The target was a DUF3168 domain-containing protein from Heliobacteriaceae.

Target sequence: MSITELIAVLKQTAPFTYFANTFPPLAGDCAAVQLTGGGEASLKANISRPALQILIRASDPAVAEKKATDLHQALHGKRNFDVGTTHVIFCAAAQSGPLFLGLDENNRSVYSLNFTLITEEA

Starting minibinder sequence: DDDARMRMEMLEEIVDVIIDAESPDELRREFRRFMRKVARELRATPSMRPNARELRSILRRLFRRALRDLAAQ

The predicted pose of the binder on its target:
Amino acid sequence: MSITELIAVLKQTAPFTYFANTFPPLAGDCAAVQLTGGGEASLKANISRPALQILIRASDPAVAEKKATDLHQALHGKRNFDVGTTHVIFCAAAQSGPLFLGLDENNRSVYSLNFTLITEEA
Amino acid sequence: DDDARMRMEMLEEIVDVIIDAESPDELRREFRRFMRKVARELRATPSMRPNARELRSILRRLFRRALRDLAAQ
Repeated sequence: MSITELIAVLKQTAPFTYFANTFPPLAGDCAAVQLTGGGEASLKANISRPALQILIRASDPAVAEKKATDLHQALHGKRNFDVGTTHVIFCAAAQSGPLFLGLDENNRSVYSLNFTLITEEA
Repeated sequence: DDDARMRMEMLEEIVDVIIDAESPDELRREFRRFMRKVARELRATPSMRPNARELRSILRRLFRRALRDLAAQ
């Protein structure tokens, strides 16, 4: 699966502004989405364990926390969905809730969500 | 949610079984051992019972996919 295909699914799951990999300096409230290669890139039988990080940034601390919490709840335990040609069997959070990372250079609150996926390719 | 984490741990464990197996016979033996462990854990966790059939079905599907792949090598 590609980051672009994943962002399309995230927009359907929880409407928000999503960017690939990094926060743009001039964007308002937004999320940055990164696929980090969890384990081997290609496992036997086209089964993989991708790692997903989503960073949530917002100027209002309450907005940042609520968006992070809502997205955590929507993704944790989500199962049997498609991202492009990739089938996601299961998605689970690495932590019990969003992790506060502090403020960015413009005093916006940043939260981290980290998930492990089990996936299969057609 | 403890149930979601338990489900992920079982899925990660079957993936490890699949990766480590070097022959169809090894995969069959390790899968049988793994499914006995799954059965014990599901008995010990009543909250997982409504999802147990689905979970076993997924684990068996992944096993069958892995067995076909290994046999084709």

All structures and binding effects described here were predicted by computation, and none was measured in a laboratory.

The first round made the replacement A66I in helix 3 of the binder, where the alanine only grazed target A45. The variant scored below the starting design, which remained the parent. The isoleucine reached target I47, but in helix 1 binder I18 lost its backbone hydrogen bond to target K44, and binder R7 and L11 drew away from target R79 and I89, respectively. The added bulk may have changed how the helices sat on the target.

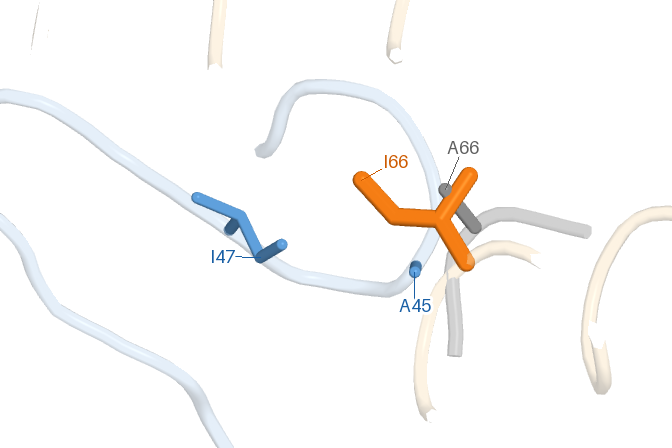
Replacement A66I is shown with the old side chain in gray, the new one in orange, and target A45 and I47 in blue. Here and below, any dashes link polar atoms that lie close in one sampled model; the discussion ignores those that don't recur across predictions.

V15T altered a helix 1 valine that lay against target R49 and I118. It was predicted to improve binding and was carried forward. The threonine kept the contact with I118 and formed a hydrogen bond to R49. Elsewhere, binder E12 gained a backbone hydrogen bond to R49, binder L11 reached I118, and binder D69 met target K44. Threonine has nearly the shape of valine with a hydroxyl in place of one methyl, which probably suited this border between nonpolar and charged surface.

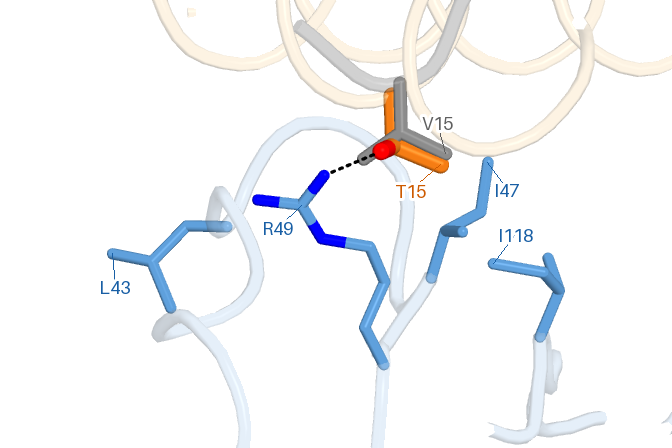
V15T is shown among target L43, I47, R49 and I118.

In the new parent, binder A4 rested on target H76 and F90 near the start of helix 1. The replacement A4K left predicted affinity about the same and was not kept. The lysine retained those contacts, touched target G77 and donated a hydrogen bond to the backbone of H76, while binder D69 parted from target K44. The cost of ordering a flexible side chain may have offset the new interactions.

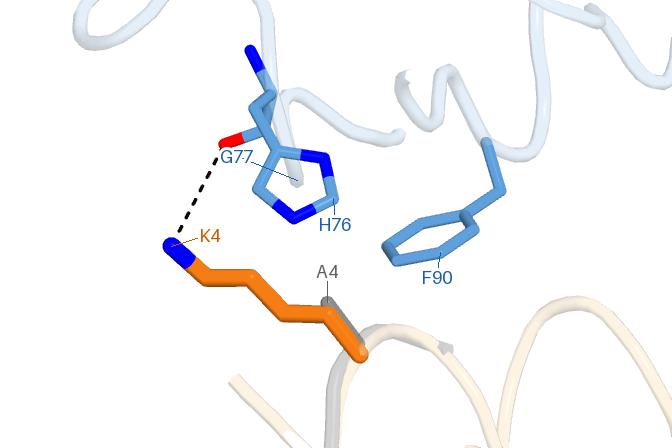
A4K appears beside target H76, G77 and F90.

D69E lengthened a helix 3 aspartate that touched target K44 and A45 and was hydrogen-bonded to the A45 backbone. The change was predicted to be tolerated, with no gain, so the parent stood. Glutamate made the same contacts, although binder T15 slipped off target I118. The site apparently had room for an extra methylene when the carboxylate was preserved.

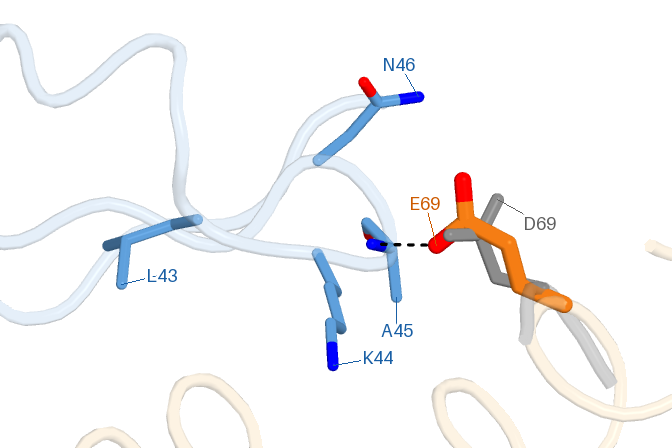
D69E is drawn with target L43, K44, A45 and N46.

The next round, D69R, reversed the charge of the same aspartate beside target K44 and A45. Predicted affinity decreased sharply, and the aspartate stayed. The arginine still touched K44 but bonded to the backbone of target L43 instead of A45. Helix 1 made new contacts with target S42 and A45, while binder E12 and T15 lost their hydrogen bonds to target R49. A long cation near K44 probably rearranged the fit around this loop, with consequences for the neighboring helix.

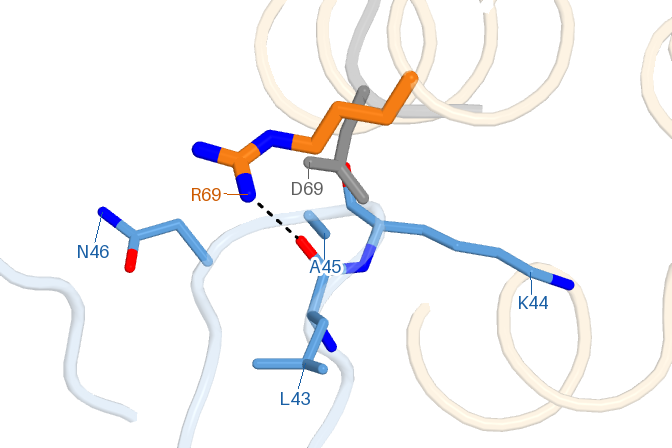
D69R is shown alongside target residues L43 through N46.

Binder L62, in helix 3, lay against both I47 and I89 of the target. With L62M the design was less likely to bind, by the model, and leucine was retained. The methionine touched only I89; binder L11 also lost target I118, and the hydrogen bonds from binder E12 and T15 to target R49 disappeared. Both side chains are hydrophobic, so the difference probably came from shape, with branched leucine fitting better between the isoleucines.

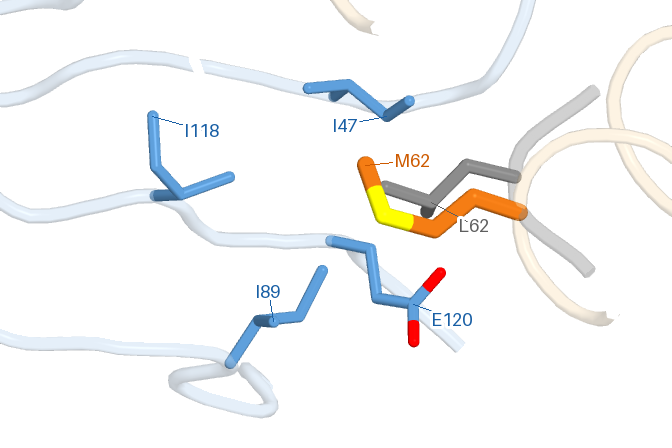
L62M is seen with target I47, I89, I118 and E120.

A66L returned to the helix 3 alanine that brushed target A45. This variant scored far below the parent and was dropped. The leucine contacted target K44 and I47, and further contacts appeared elsewhere, but binder R7, L11 and T15 separated from target R79, I89 and I118, respectively. Together with A66I, the result suggested that a large side chain here acted as a wedge, gaining local contact at the expense of the overall fit.

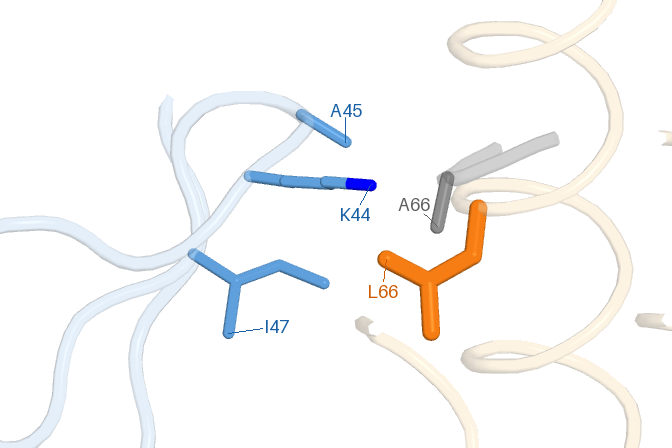
A66L appears with target K44, A45 and I47.

E54K reversed the charge of a helix 3 glutamate that formed a salt bridge with target R79 and a hydrogen bond with target N80. The replacement was predicted to impair binding and was not adopted. The lysine found no lasting partner on the target, and a hydrogen bond from binder N51 to R79 was among the other losses. Removing the carboxylate that complemented R79 was the likeliest cause.

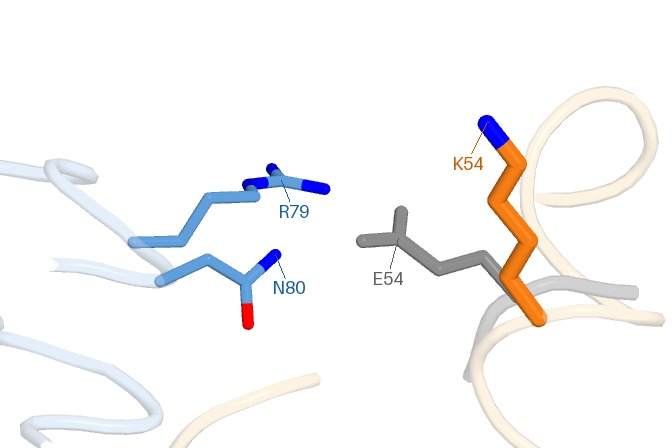
E54K is drawn beside target R79 and N80.

In helix 1, binder R7 leaned on target F90 and R79, bringing like charges close together. R7L scored about level with the parent, which was kept. The leucine touched F90 alone, and the contacts of binder L11 with target I89 and binder D69 with target K44 lapsed. Any relief from charge repulsion may have been canceled by the loss of packing.

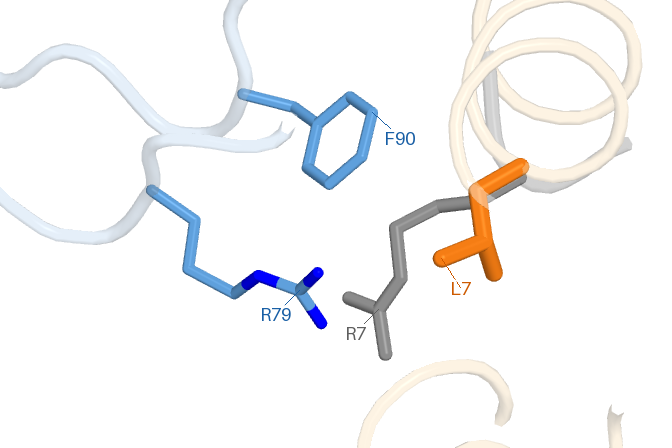
R7L is shown with target R79 and F90.

I19F enlarged a residue near the end of helix 1 whose link to the target was a backbone hydrogen bond with K44. Predicted binding was essentially unchanged, and the isoleucine remained. The phenylalanine preserved that bond, as expected for an interaction of the main chain, and added a contact with target I47 that seemed to contribute little.

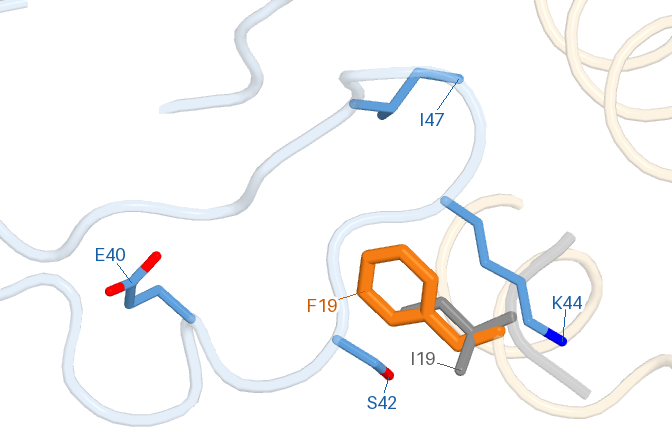
I19F is seen among target E40, S42, K44 and I47.

R7W placed tryptophan at the helix 1 site where arginine lay against target R79 and F90. This replacement was predicted to be advantageous, and it joined V15T in the parent. The tryptophan contacted both target residues and binder E54 settled against R79, although binder T15 lost target I118 and binder D69 lost target K44. Since leucine had removed the positive charge without benefit, the gain probably owed something to the broad aromatic surface now offered to F90.

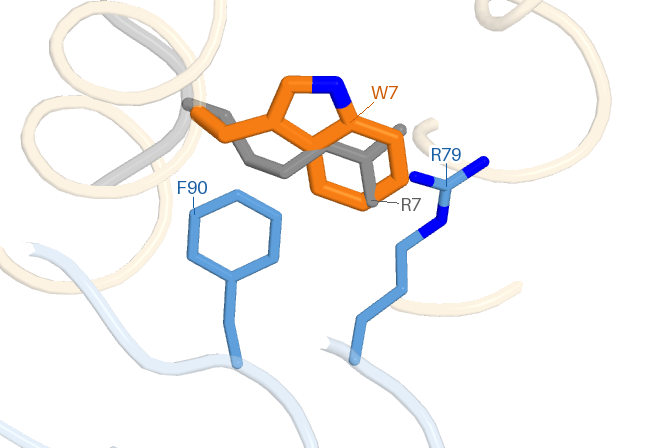
R7W appears beside target R79 and F90.

Binder R65, in helix 3, formed a salt bridge with target E120, donated hydrogen bonds to the backbones of target A45 and E121, and lay along A45 and I47. Predicted affinity decreased with R65I, so the arginine was kept. The isoleucine touched A45, I47 and E120 but made none of the polar bonds, and binder L11 lost target I89. Nonpolar contact alone apparently could not replace the work of the guanidinium group.

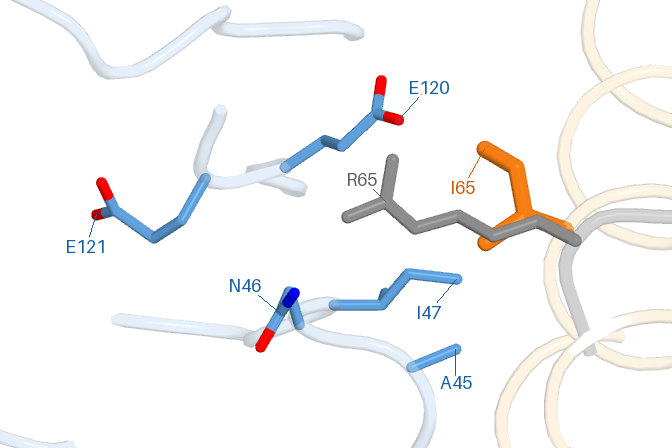
R65I is drawn with target A45, N46, I47, E120 and E121.

R5K exchanged one cation for another in helix 1, where the parent's arginine made only glancing contact with target H76, A93 and A94. The variant scored below the parent and was set aside. The lysine had no stable target partner. Binder E12 and T15 gained some packing, but binder M8 lost target C91, and binder L62 and R65 both lost target I47. The faint local contacts did not explain the result, though the distant changes hinted at a shift of the whole binder.

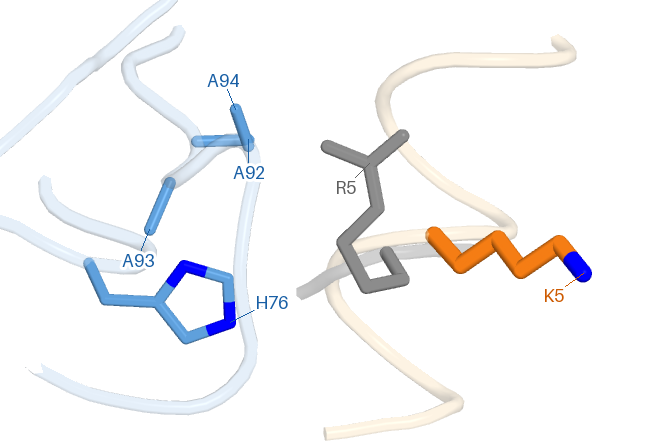
R5K is shown near target H76, A92, A93 and A94.

I19R introduced a charge at the helix 1 position whose backbone bonded to target K44. By the model, the design was about as likely to bind as the parent, and the change was not kept. The backbone bond persisted, while the arginine touched target L43 and approached the like charge of target R49. As with I19F, the identity of the side chain seemed to matter little.

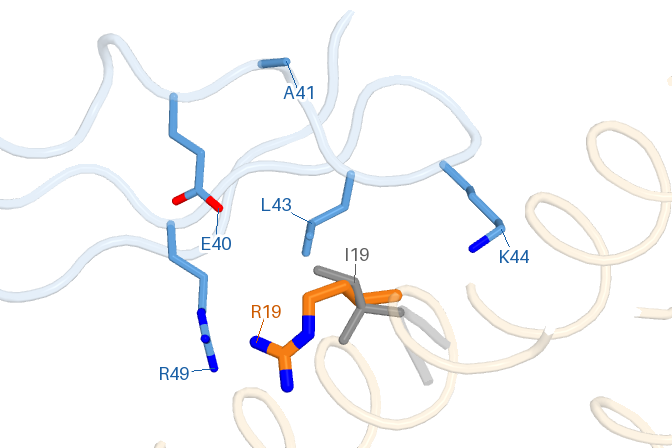
I19R appears among target E40, A41, L43, K44 and R49.

E54R replaced the helix 3 glutamate that now rested on target R79, in addition to its salt bridge with that residue and its hydrogen bond with target N80. It was predicted to be severely damaging and was discarded. The new arginine still lay against R79, but both polar bonds were gone, and binder R65 lost target I47. Lysine and arginine each removed an attraction; arginine also stayed close to the target's positive charge, which may account for its larger penalty.

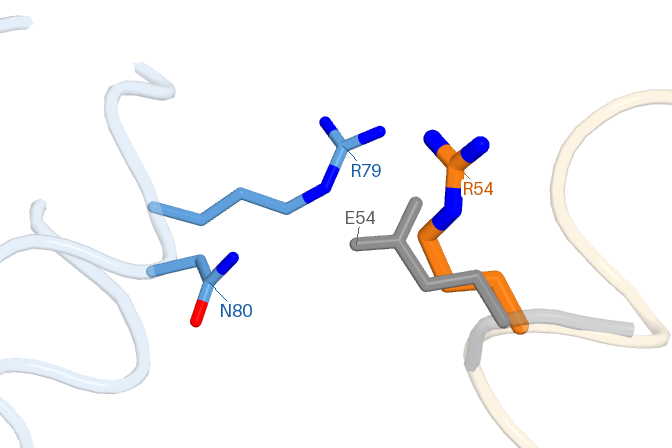
E54R is seen with target R79 and N80.

Binder E12, in helix 1, engaged target R49 through a backbone hydrogen bond. Trimming it with E12A made no appreciable difference to predicted affinity, and the parent was retained. The alanine kept the bond and touched R49, while binder T15 regained target I118. The carboxylate therefore appeared dispensable, despite the nearby arginine.

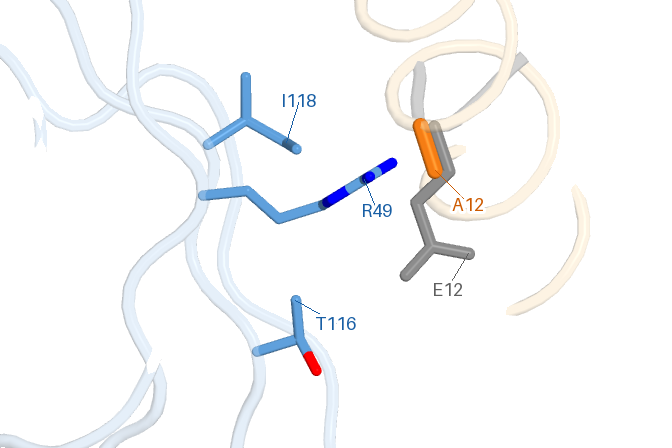
E12A is drawn with target R49, T116 and I118.

N51D put an acid in place of a helix 3 asparagine that was hydrogen-bonded to target R79. The variant scored on a par with the parent and was not carried forward. The hydrogen bond became a salt bridge, with no other change in contacts. Because R79 was already paired with binder E54, another carboxylate may have gained too little to repay the cost of shedding water.

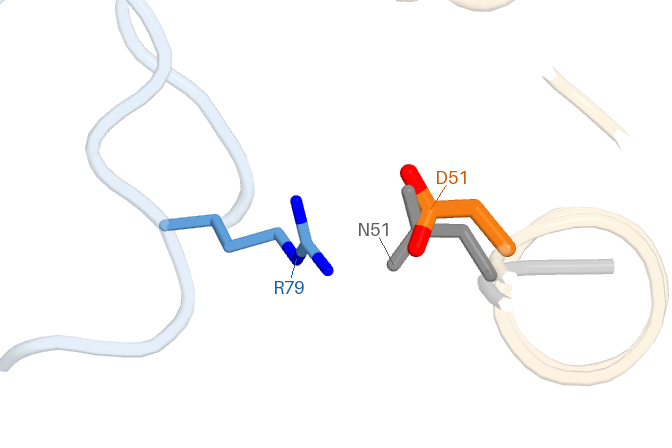
N51D is shown beside target R79.

W7Y substituted a smaller ring for the helix 1 tryptophan that covered target R79 and F90. It was predicted to be tolerated but brought no advantage, so tryptophan stayed. The tyrosine touched only F90, and binder E54 no longer packed against R79. That these losses cost so little suggested that an aromatic ring beside F90 mattered more than contact with R79 from this position.

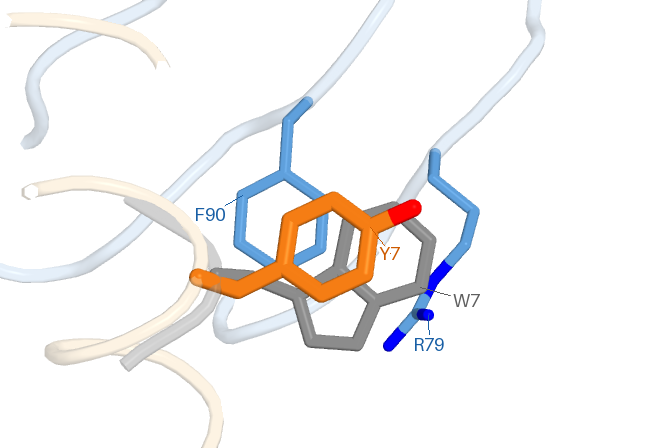
W7Y appears with target R79 and F90.

E12R reversed the charge of the helix 1 glutamate whose backbone bonded to target R49. Predicted affinity held roughly steady, and the parent was unchanged. The arginine made the same backbone bond and no new contact. With glutamate, alanine and arginine all faring alike, this position seemed to act mainly through its main chain.

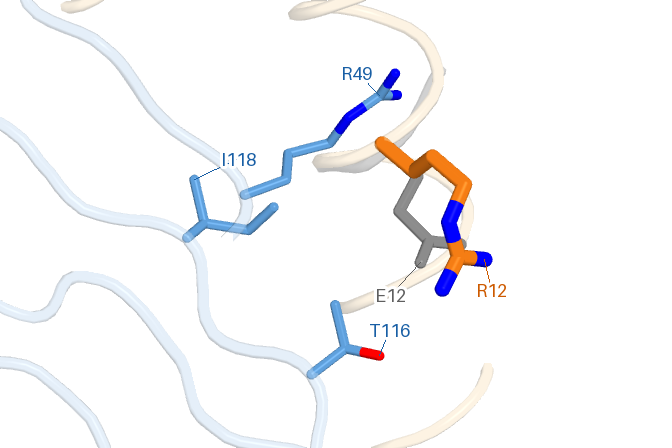
E12R is seen with target R49, T116 and I118.

The best design overall was V15T/R7W, which scored far above the starting design and had a confidently predicted interface.

Final minibinder sequence: DDDARMWMEMLEEITDVIIDAESPDELRREFRRFMRKVARELRATPSMRPNARELRSILRRLFRRALRDLAAQ

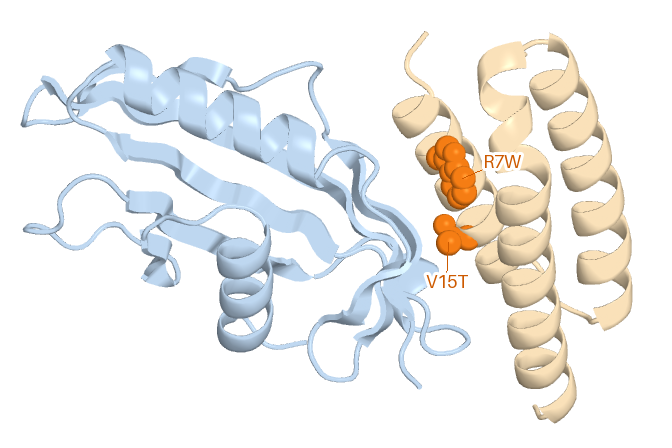
The whole final complex is shown with the target in pale blue, the binder in pale orange, and the V15T and R7W side chains as orange spheres.

The predictions favored a binder that covered the target's nonpolar patch and matched the charges around it. Binder M8 and L11 lay on the strand surface around target F90 and I118, and binder I58 met target I89, although these positions were never varied. Binder position 7 was best served by an aromatic ring against F90, position 62 by leucine between target I47 and I89, and position 15 by threonine bonded to target R49. Among the charged residues, the model preferred glutamate at binder position 54 for target R79 and N80, arginine at 65 for target E120 and the nearby backbone, and an acid at 69 beside target K44 and A45. It also preferred arginine to lysine at 5, for unclear reasons. Salt bridges from binder D16 to R49 and binder R61 to E120 were present but untested.

The predictions disfavored cations at binder positions 54 and 69, bulky aliphatic residues in place of A66, methionine at 62 and isoleucine at 65. Binder positions 4, 12, 19 and 51 accepted the replacements tried, but added contacts there brought no clear gain in predicted affinity.